# Predicted effects of antibody Fv mutations against an Asgard group DUF2283 domain-containing protein

## Sequences and starting interface

The target was a DUF2283 domain-containing protein from the Asgard group, possibly one domain of a longer chain. The binder was an antibody Fv made of a heavy and a light variable domain.

Target sequence: MNISYDRVADALYIKFSNENIAESDEISDGIILDYNKDGKIIGIEILNYSKRNIDLNKLIMLHEEEIVAEVAVCR

Starting Fv, heavy then light chain: VH: EVQLVQSGAEVKKPGESLRISCKGSGYKFNDHLVEWVRQMPGKGLEWMGDINASISDTNYSPSFQGHVTISADKSISTAYLQWSSLKASDTAMYYCARFGSSELPAFDYWGQGTLVTVSS VL: DIVMTQTPLSLPVTPGEPASISCKSSQSLLYSKSGKNYLTWYLQKPGQSPQLLIYWASNRASGVPDRFSGSGSGTDFTLKISRVEAEDVGVYYCQNGLNEPLTFGQGTKLEIK

The predicted pose of the binder on its target:
Amino acid sequence: MNISYDRVADALYIKFSNENIAESDEISDGIILDYNKDGKIIGIEILNYSKRNIDLNKLIMLHEEEIVAEVAVCR
Amino acid sequence: EVQLVQSGAEVKKPGESLRISCKGSGYKFNDHLVEWVRQMPGKGLEWMGDINASISDTNYSPSFQGHVTISADKSISTAYLQWSSLKASDTAMYYCARFGSSELPAFDYWGQGTLVTVSS
Amino acid sequence: DIVMTQTPLSLPVTPGEPASISCKSSQSLLYSKSGKNYLTWYLQKPGQSPQLLIYWASNRASGVPDRFSGSGSGTDFTLKISRVEAEDVGVYYCQNGLNEPLTFGQGTKLEIK
């Protein structure tokens, strides 16, 4: 799992796999899931990151499916 | 009061290792990138790289990639700049700085600097 | 890498007179999605750490006197001091904040003559 932050775009990216993105879906305002060709989630994009109250210490301890669930309830 | 306090001046010989530190206080350390900037004697400012301590994400200037290591210990609000083998050309003042935010995209607070002298 | 070019490199001024410093970038610093120019100005006074003056080309940082103003867009930027004071001496740097590496200009040394 790799996490990066884009300071100009104010976007956090959580990468689970090096696979190519086949499809992306915005599951809530500014929360985007990236999928491979098989429909497996391979990344999460979090826009307006600095304006959210996301606990990264908690997220880095979780498995992929737990991270998706945790981020999906963040507003 | 936001402060960045750097470790003291160092006098070293070529080939020695060194780690210098930058401790942040008066703000949420993990909410801001820590930037490293070199200033060679009588010269301008050079961006070396930075770290997001909350995710351990580092970025290096190509000029410094492989020559220095940037790290952090978020439990003590401290960032580090490290050489495994110093060169005489590493003689410089080294600053740390805080990146403000996406709404203040600049180095808004700076440490006092750490003078590193490398001579045989 | 974005090359930042400052002119002049040395700027002797008489107290009370205006000063102007040019900074040109080798690539546009305009971020199209926000319309902001990611150009920053710093002042390094003699024997001191650098201090932030201007961000987003024209926004004064907290505590910076209004005699300092920034302007420009794209690749051409200017820092102006309307009336130079003795405390303004030092080296002025522009910086690219759009793309890593976050390169600085070579500096402009402002001196009282």
């Amino acid at each position: 799992m790799n996490i990066s932050y884009d300071r100009v775009a104010d976007a956090l990216y959580i990468k689970f796999s090096n696979e190519n993105i086949a499809e992306s879906d915005e599951i809530s305002d500014g929360i985007i899931l990236d999928y491979n060709k098989d429909g497996k989630i391979i990344g999460i994009e979090i826009l307006n990151y600095s304006k959210r109250n996301i606990d990264l210490n908690k997220l880095i301890m979780l498995h992929e499916e737990e991270i998706v669930a945790e981020v999906a309830v963040c507003r | 009061e936001v402060q960045l306090v750097q470790s003291g001046a160092e006098v070293k010989k070529p080939g020695e290792s060194l780690r210098i530190s930058c401790k942040g206080s008066g703000y949420k350390f993990n909410d801001h990138l820590v930037e490293w900037v070199r200033q060679m004697p009588g010269k301008g400012l050079e961006w070396m790289g930075d770290i997001n301590a909350s995710i351990s994400d580092t970025n290096y200037s190509p000029s410094f990639q492989g020559h220095v290591t940037i790290s952090a210990d978020k439990s003590i609000s401290t960032a580090y700049l490290q050489w495994s083998s110093l060169k005489a050309s590493d003689t410089a003042m080294y600053y740390c700085a805080r990146f403000g935010s996406s709404e203040l995209p600049a180095f808004d607070y700076w440490g006092q600097g750490t003078l590193v002298t490398v001579s045989s | 890498d974005i090359v930042m070019t400052q002119t002049p490199l040395s700027l002797p001024v008489t107290p009370g007179e205006p000063a102007s410093i040019s900074c040109k970038s080798s690539q546009s610093l305009l971020y199209s999605k926000s319309g902001k120019n990611y150009l920053t100005w710093y002042l390094q006074k003699p024997g001191q750490s650098p201090q932030l003056l201007i961000y987003w080309a024209s926004n004064r940082a907290s505590g910076v006197p209004d005699r300092f103003s920034g302007s420009g867009s794209g690749t051409d930027f200017t820092l102006k001091i309307s009336r130079v004071e003795a405390e303004d001496v030092g080296v002025y740097y522009c910086q690219n904040g759009l793309n890593e590496p976050l390169t600085f200009g070579q500096g402009t040394k402002l001196e009282i003559k």

Residues were numbered sequentially along each chain shown, not by an antibody numbering scheme. All structures were modelled, and every shift in binding reported here is a computed prediction, not a laboratory measurement.

The starting Fv was modelled across a mixed surface of the target. Target Arg7, in a loop, lay among three acidic binder residues, heavy Glu35, heavy Asp50 and light Glu100, each forming a salt bridge with it; heavy Phe99 also rested against it. Beside it, target Val8 was covered by light Tyr31 and Tyr38. Heavy Ile55 sat in a nonpolar patch formed by target Ile3 and Ser4, on a strand, and Leu56, on a helix. At the edges, heavy Ser102 hydrogen-bonded to target Asp10 and Ser50, and heavy Lys74 to target Asn57.

Each variant below was compared with the parent, meaning the best design reached up to that point.

## Heavy Leu33Trp/light Tyr38Ser

Heavy Leu33, in CDR-H1, made only marginal contact with target Tyr5 and Arg7. Light Tyr38, in CDR-L1, lay against target Val8. This variant replaced the first with a much larger aromatic residue and the second with a small polar one. It was a poorer predicted binder, and the parent was retained. Neither new side chain could be placed reliably against the target, so the model offered no contacts to explain the result. Loss of the tyrosine ring over Val8 may have contributed, but the paired mutations could not be separated.

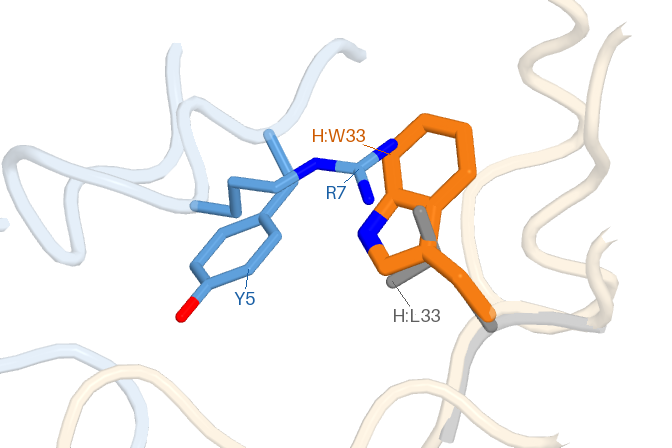
Heavy Leu33Trp laid onto the parent's pose, with the old side chain in gray, the new one in orange and target Tyr5 and Arg7 in blue. The close-ups each come from a single predicted structure, whose polar contacts are dashed; a bond that most other predictions lack is treated as absent in the text.

## Light Lys36Arg

Light Lys36, also in CDR-L1, had no lasting contact with the target. The mutation to arginine kept the positive charge and changed the shape of the side chain's end. The predicted effect was neutral, and the parent stayed in place. Arg36 found no stable partner either, which is consistent with a position outside the working interface.

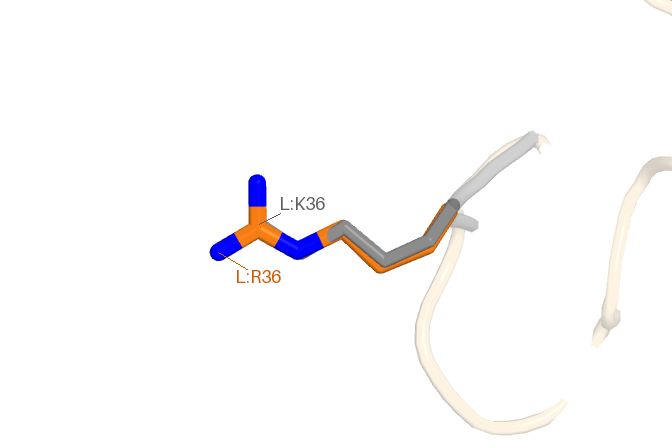
Light Lys36Arg, with no target residue close enough to be drawn.

## Light Tyr31Ser

Light Tyr31 was the second CDR-L1 tyrosine covering target Val8. Serine removed the ring and left a short, polar side chain. The predicted effect was negative, so Tyr31 was kept. The model gave no dependable placement for Ser31; the likely reason for the loss is that serine was too small to cover the nonpolar valine.

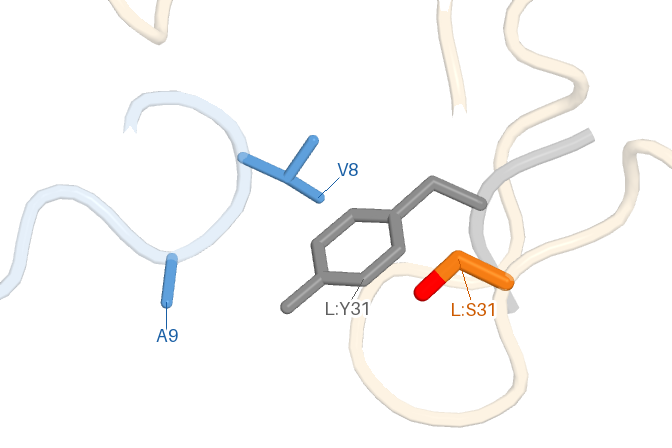
Light Tyr31Ser, shown with target Val8 and Ala9.

## Light Glu100Asp

Light Glu100, in CDR-L3, formed one of the salt bridges to target Arg7. Aspartate preserved the negative charge on a side chain one carbon shorter. Even so, this variant was a poorer predicted binder and was not carried forward. Asp100 had no reliable modelled position at the interface. Its shorter reach may have weakened the pairing with Arg7, which would mean that charge alone was not enough here.

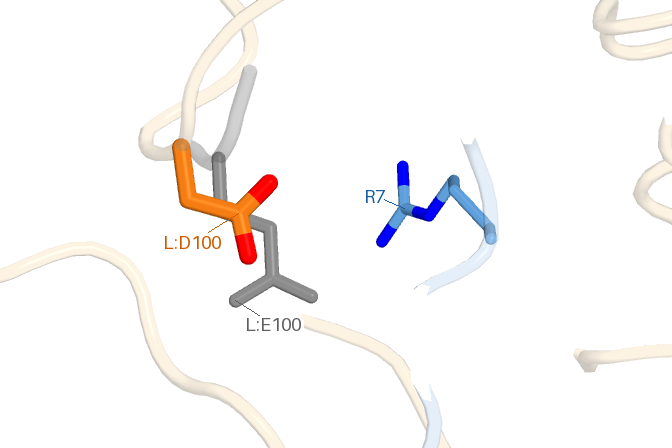
Light Glu100Asp, shown with target Arg7.

## Light Tyr38Trp

Here light Tyr38, which lay against target Val8, was exchanged for the larger aromatic tryptophan. The predicted effect was again negative, leaving the parent as it was. Trp38 could not be positioned with confidence, so the contacts did not explain the loss. Tryptophan's extra bulk may have fitted poorly; an aromatic ring was evidently not sufficient by itself at this position.

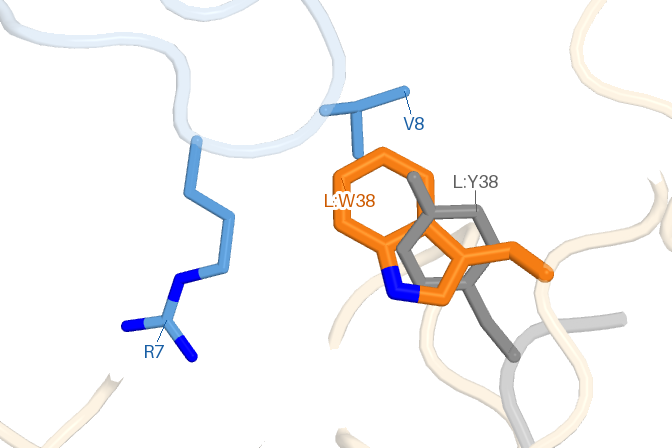
Light Tyr38Trp, shown with target Arg7 and Val8.

## Heavy Asp57Glu

Heavy Asp57, in CDR-H2, only grazed target Ile3, Ser4 and Tyr5. Glutamate kept the charge and lengthened the side chain by one carbon. The predicted effect was positive, and Glu57 entered the parent. It now lay against target Ser4, and its side chain hydrogen-bonded to the backbone of target Tyr5. Nearby, heavy Ile55 gained contact with Tyr5. The added length probably helped the acidic group reach the strand.

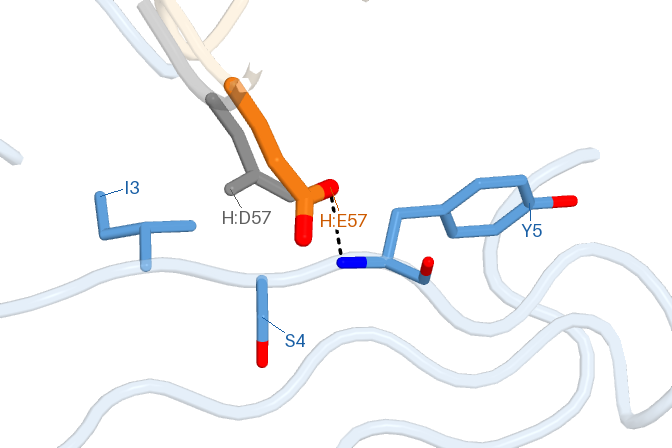
Heavy Asp57Glu, shown with target Ile3, Ser4 and Tyr5.

## Light Tyr31Arg

Light Tyr31 was revisited, this time with a long, positively charged residue in place of the ring over target Val8. Predicted binding was essentially unchanged, and the parent kept its tyrosine. Arg31 still covered Val8 and also reached target Ala9. The carbon-rich part of a long arginine side chain could plausibly stand in for the ring, though the additional contact brought no predicted gain.

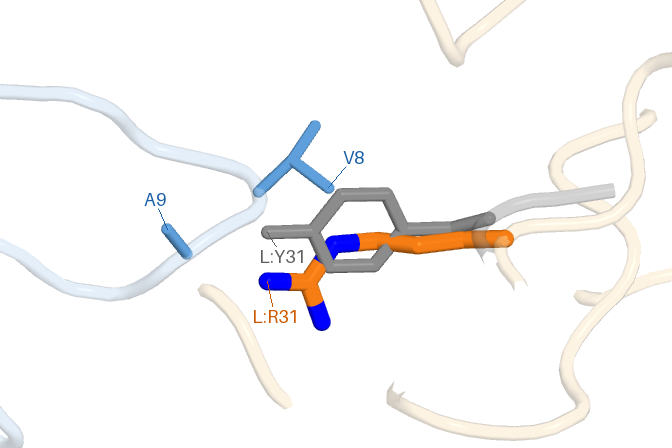
Light Tyr31Arg, shown with target Val8 and Ala9.

## Heavy Asn52Trp

Heavy Asn52, in CDR-H2, had only slight contact with target Tyr5. Tryptophan introduced a large, mostly nonpolar surface. The variant was predicted to bind about as well as the parent, which was therefore not replaced. Trp52 made broad contact with target Tyr5, Leu12, Tyr49 and Leu56, but heavy Ile55 lost its contacts with Ser4 and Tyr5. The new packing may have been offset by what its neighbor gave up.

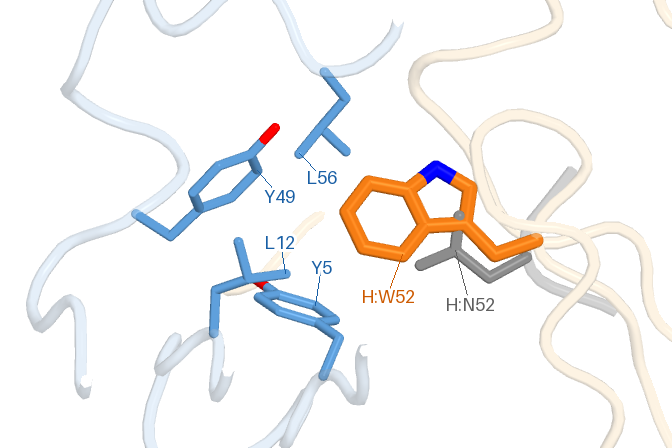
Heavy Asn52Trp, shown with target Tyr5, Leu12, Tyr49 and Leu56.

## Heavy Glu35Trp/Ile55Trp

Heavy Glu35 held a salt bridge with target Arg7, while heavy Ile55 lay against target Ile3, Ser4, Tyr5 and Leu56. Both became tryptophan in one variant. The predicted effect was strongly negative, the parent remaining unchanged. Neither tryptophan had a trustworthy placement. Removing a negative charge opposite Arg7 and putting a much larger residue into the isoleucine site could each have been harmful; the shares of the two mutations remained unknown.

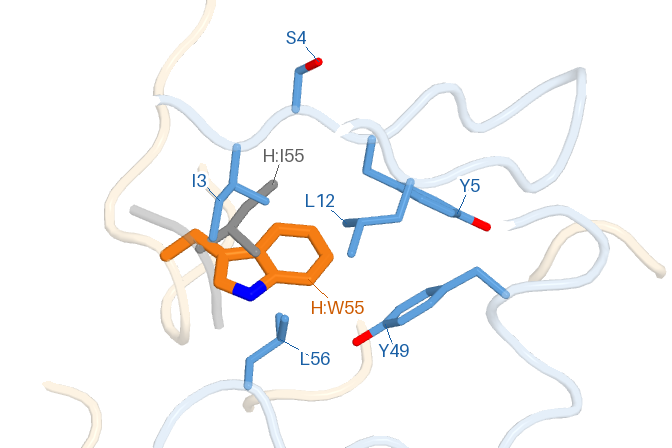
Heavy Ile55Trp laid onto the parent's pose, shown with target Ile3, Ser4, Tyr5, Leu12, Tyr49 and Leu56.

## Heavy Asn52Phe

Position 52 of the heavy chain was tested again, with phenylalanine replacing the asparagine that touched target Tyr5 only lightly. This variant was a better predicted binder and became the parent. Phe52 lay firmly against Tyr5, and heavy Leu33 gained contact with the same residue. A nonpolar ring probably suited the tyrosine better than a polar amide did. Unlike the larger tryptophan, it came without a recorded loss of Ile55 contacts.

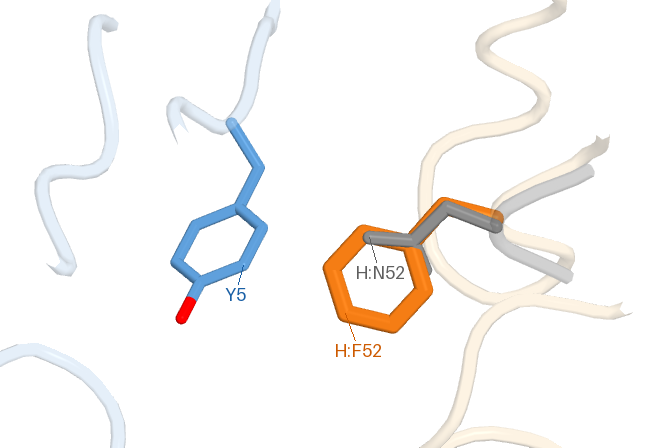
Heavy Asn52Phe, shown with target Tyr5.

## Heavy Asn30Thr/light Tyr31Arg

Heavy Asn30, in CDR-H1, had no stable target contact, whereas light Tyr31 covered target Val8. The variant combined a small change at the first position with the arginine already examined at the second. No clear predicted change followed, and neither mutation was adopted. Thr30 remained without a steady partner; Arg31 again touched Val8 and Ala9. This agreed with the earlier neutral result for Arg31 and gave no sign of a role for position 30.

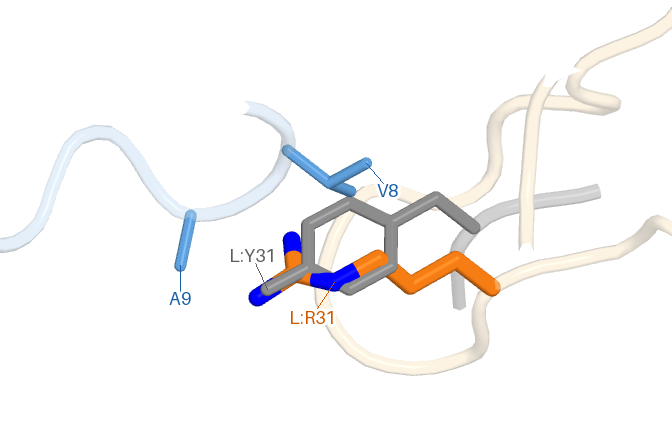
Light Tyr31Arg, shown with target Val8 and Ala9.

## Heavy Ser54Gln/Phe99Tyr

Heavy Ser54, in CDR-H2, skimmed target Leu56, and heavy Phe99, in CDR-H3, lay against target Arg7. Glutamine lengthened the first side chain, while tyrosine added a hydroxyl group to the second. The predicted effect was positive, and both mutations passed into the parent. Gln54 hydrogen-bonded to target Tyr49 and packed against Tyr49 and Leu56; Tyr99 kept the contact with Arg7. The longer polar side chain at 54 offered the more visible explanation, but this pairing did not isolate its effect.

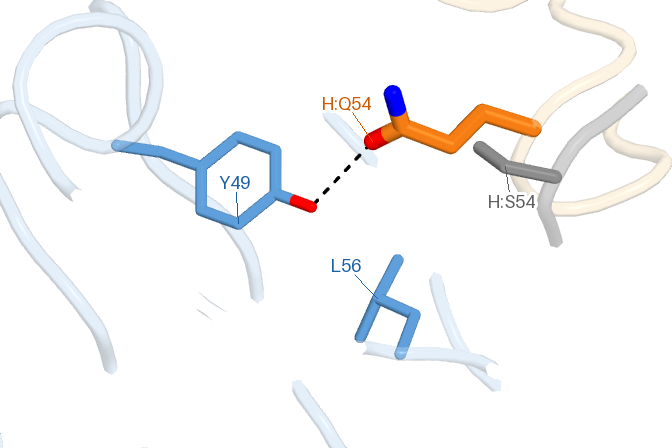
Heavy Ser54Gln, shown with target Tyr49 and Leu56.

## Heavy Gln54Ser/Glu57Asp

This variant returned two CDR-H2 positions to their starting residues. In the parent, Gln54 bonded to and packed against target Tyr49 and also covered Leu56, while Glu57 touched Ser4 and hydrogen-bonded to the Tyr5 backbone. The result was a poorer predicted binder, so Gln54 and Glu57 were both kept. Ser54 retained only marginal contact with Leu56, whereas Asp57 preserved the contacts of Glu57. Heavy Ile55 lost contact with Tyr5 and Leu12, and heavy Ser102 gained a hydrogen bond to Ser50. Loss of the Gln54 contacts was a plausible cause, although the double mutation left the contribution of position 57 open.

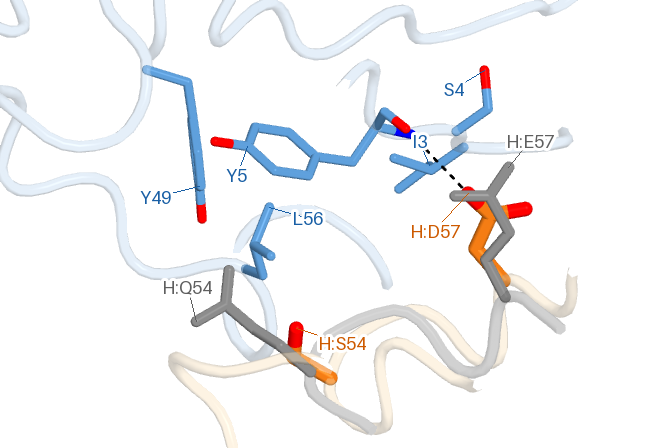
Heavy Gln54Ser and Glu57Asp, shown with target Ile3, Ser4, Tyr5, Tyr49 and Leu56.

## Heavy Ser102Asn

Heavy Ser102, in CDR-H3, lay against target Asp10 in the parent. Asparagine supplied a larger polar side chain. The predicted effect was neutral, and serine was retained. Asn102 kept the Asp10 contact and added a hydrogen bond to target Ser50, but heavy Leu33 lost its contact with Tyr5. The gain and the loss may have balanced.

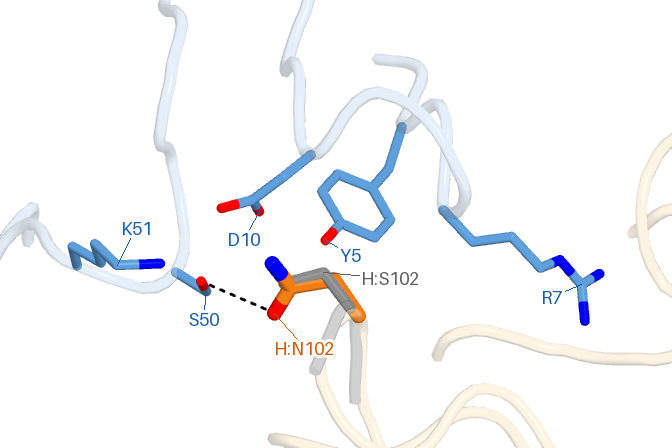
Heavy Ser102Asn, shown with target Tyr5, Arg7, Asp10, Ser50 and Lys51.

## Heavy Asp50Leu/light Tyr31Trp

Heavy Asp50, in CDR-H2, formed a salt bridge with target Arg7, and light Tyr31 covered Val8. The variant replaced the acid with a nonpolar residue and the tyrosine with a larger aromatic one. It was predicted to be roughly equal to the parent, which was left unaltered. Leu50 had only slight contact with Arg7, while Trp31 covered both Val8 and Ala9. Heavy Leu33 gained contact with Arg7, but the salt bridge between heavy Glu103 and target Lys51 disappeared. Added packing may have compensated for lost charge pairing, though the two mutations could not be judged separately.

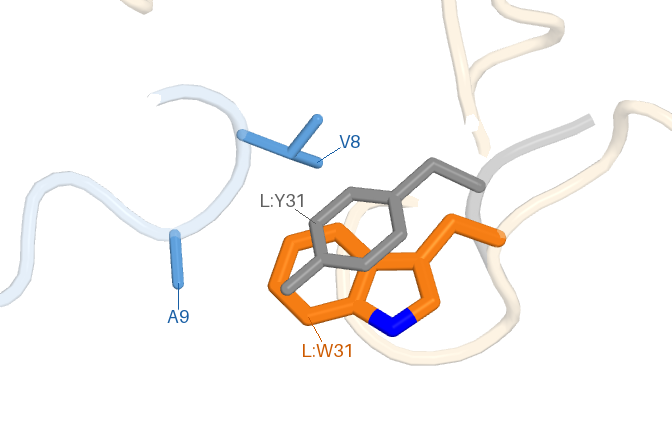
Light Tyr31Trp, shown with target Val8 and Ala9.

## Final design

The best design carried four heavy-chain mutations relative to the start: Asn52Phe, Ser54Gln, Asp57Glu and Phe99Tyr. Its light chain was unchanged. It was a far better predicted binder than the starting Fv, with moderate confidence in the modelled interface.

Final Fv, heavy then light chain: VH: EVQLVQSGAEVKKPGESLRISCKGSGYKFNDHLVEWVRQMPGKGLEWMGDIFAQISETNYSPSFQGHVTISADKSISTAYLQWSSLKASDTAMYYCARYGSSELPAFDYWGQGTLVTVSS VL: DIVMTQTPLSLPVTPGEPASISCKSSQSLLYSKSGKNYLTWYLQKPGQSPQLLIYWASNRASGVPDRFSGSGSGTDFTLKISRVEAEDVGVYYCQNGLNEPLTFGQGTKLEIK

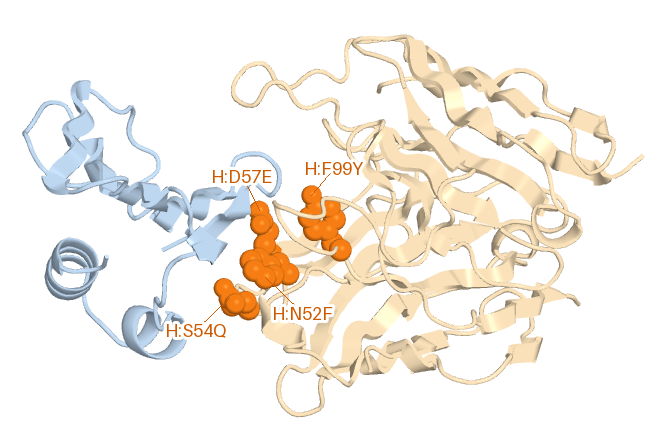
The whole final complex, with the target in pale blue, the binder in pale orange and the side chains that differ from the start as orange spheres.

## What this target wanted from a binder

The predictions favored a CDR-H2 that met the target's strand and helix with side chains of matched size. Position 52 favored phenylalanine against target Tyr5; tryptophan touched more residues without a predicted benefit. Position 54 appeared to favor a longer polar residue, glutamine, near Tyr49 and Leu56, although it was never tested alone. At position 57, glutamate improved on aspartate when first tested, but aspartate later made the same contacts. Ile55 linked the strand and helix, and a large replacement there was best avoided, with the caution that its only test also removed Glu35.

Around target Arg7, the predictions favored acidic residues, most clearly a glutamate at light position 100, where aspartate fell short. Heavy Glu35 and Asp50 also paired with Arg7, but neither was tested alone, and the loss of Asp50 was tolerated alongside Trp31. Tyrosine and phenylalanine both contacted Arg7 from heavy position 99, with no separate evidence for preferring one.

Over target Val8, light Tyr38 was best left alone. Light position 31 needed a side chain large enough to cover the valine: tyrosine and arginine served about equally, tryptophan was tolerated in combination, and serine was to be avoided. More contacts did not reliably mean better predicted binding, especially when a new side chain cost its neighbors theirs.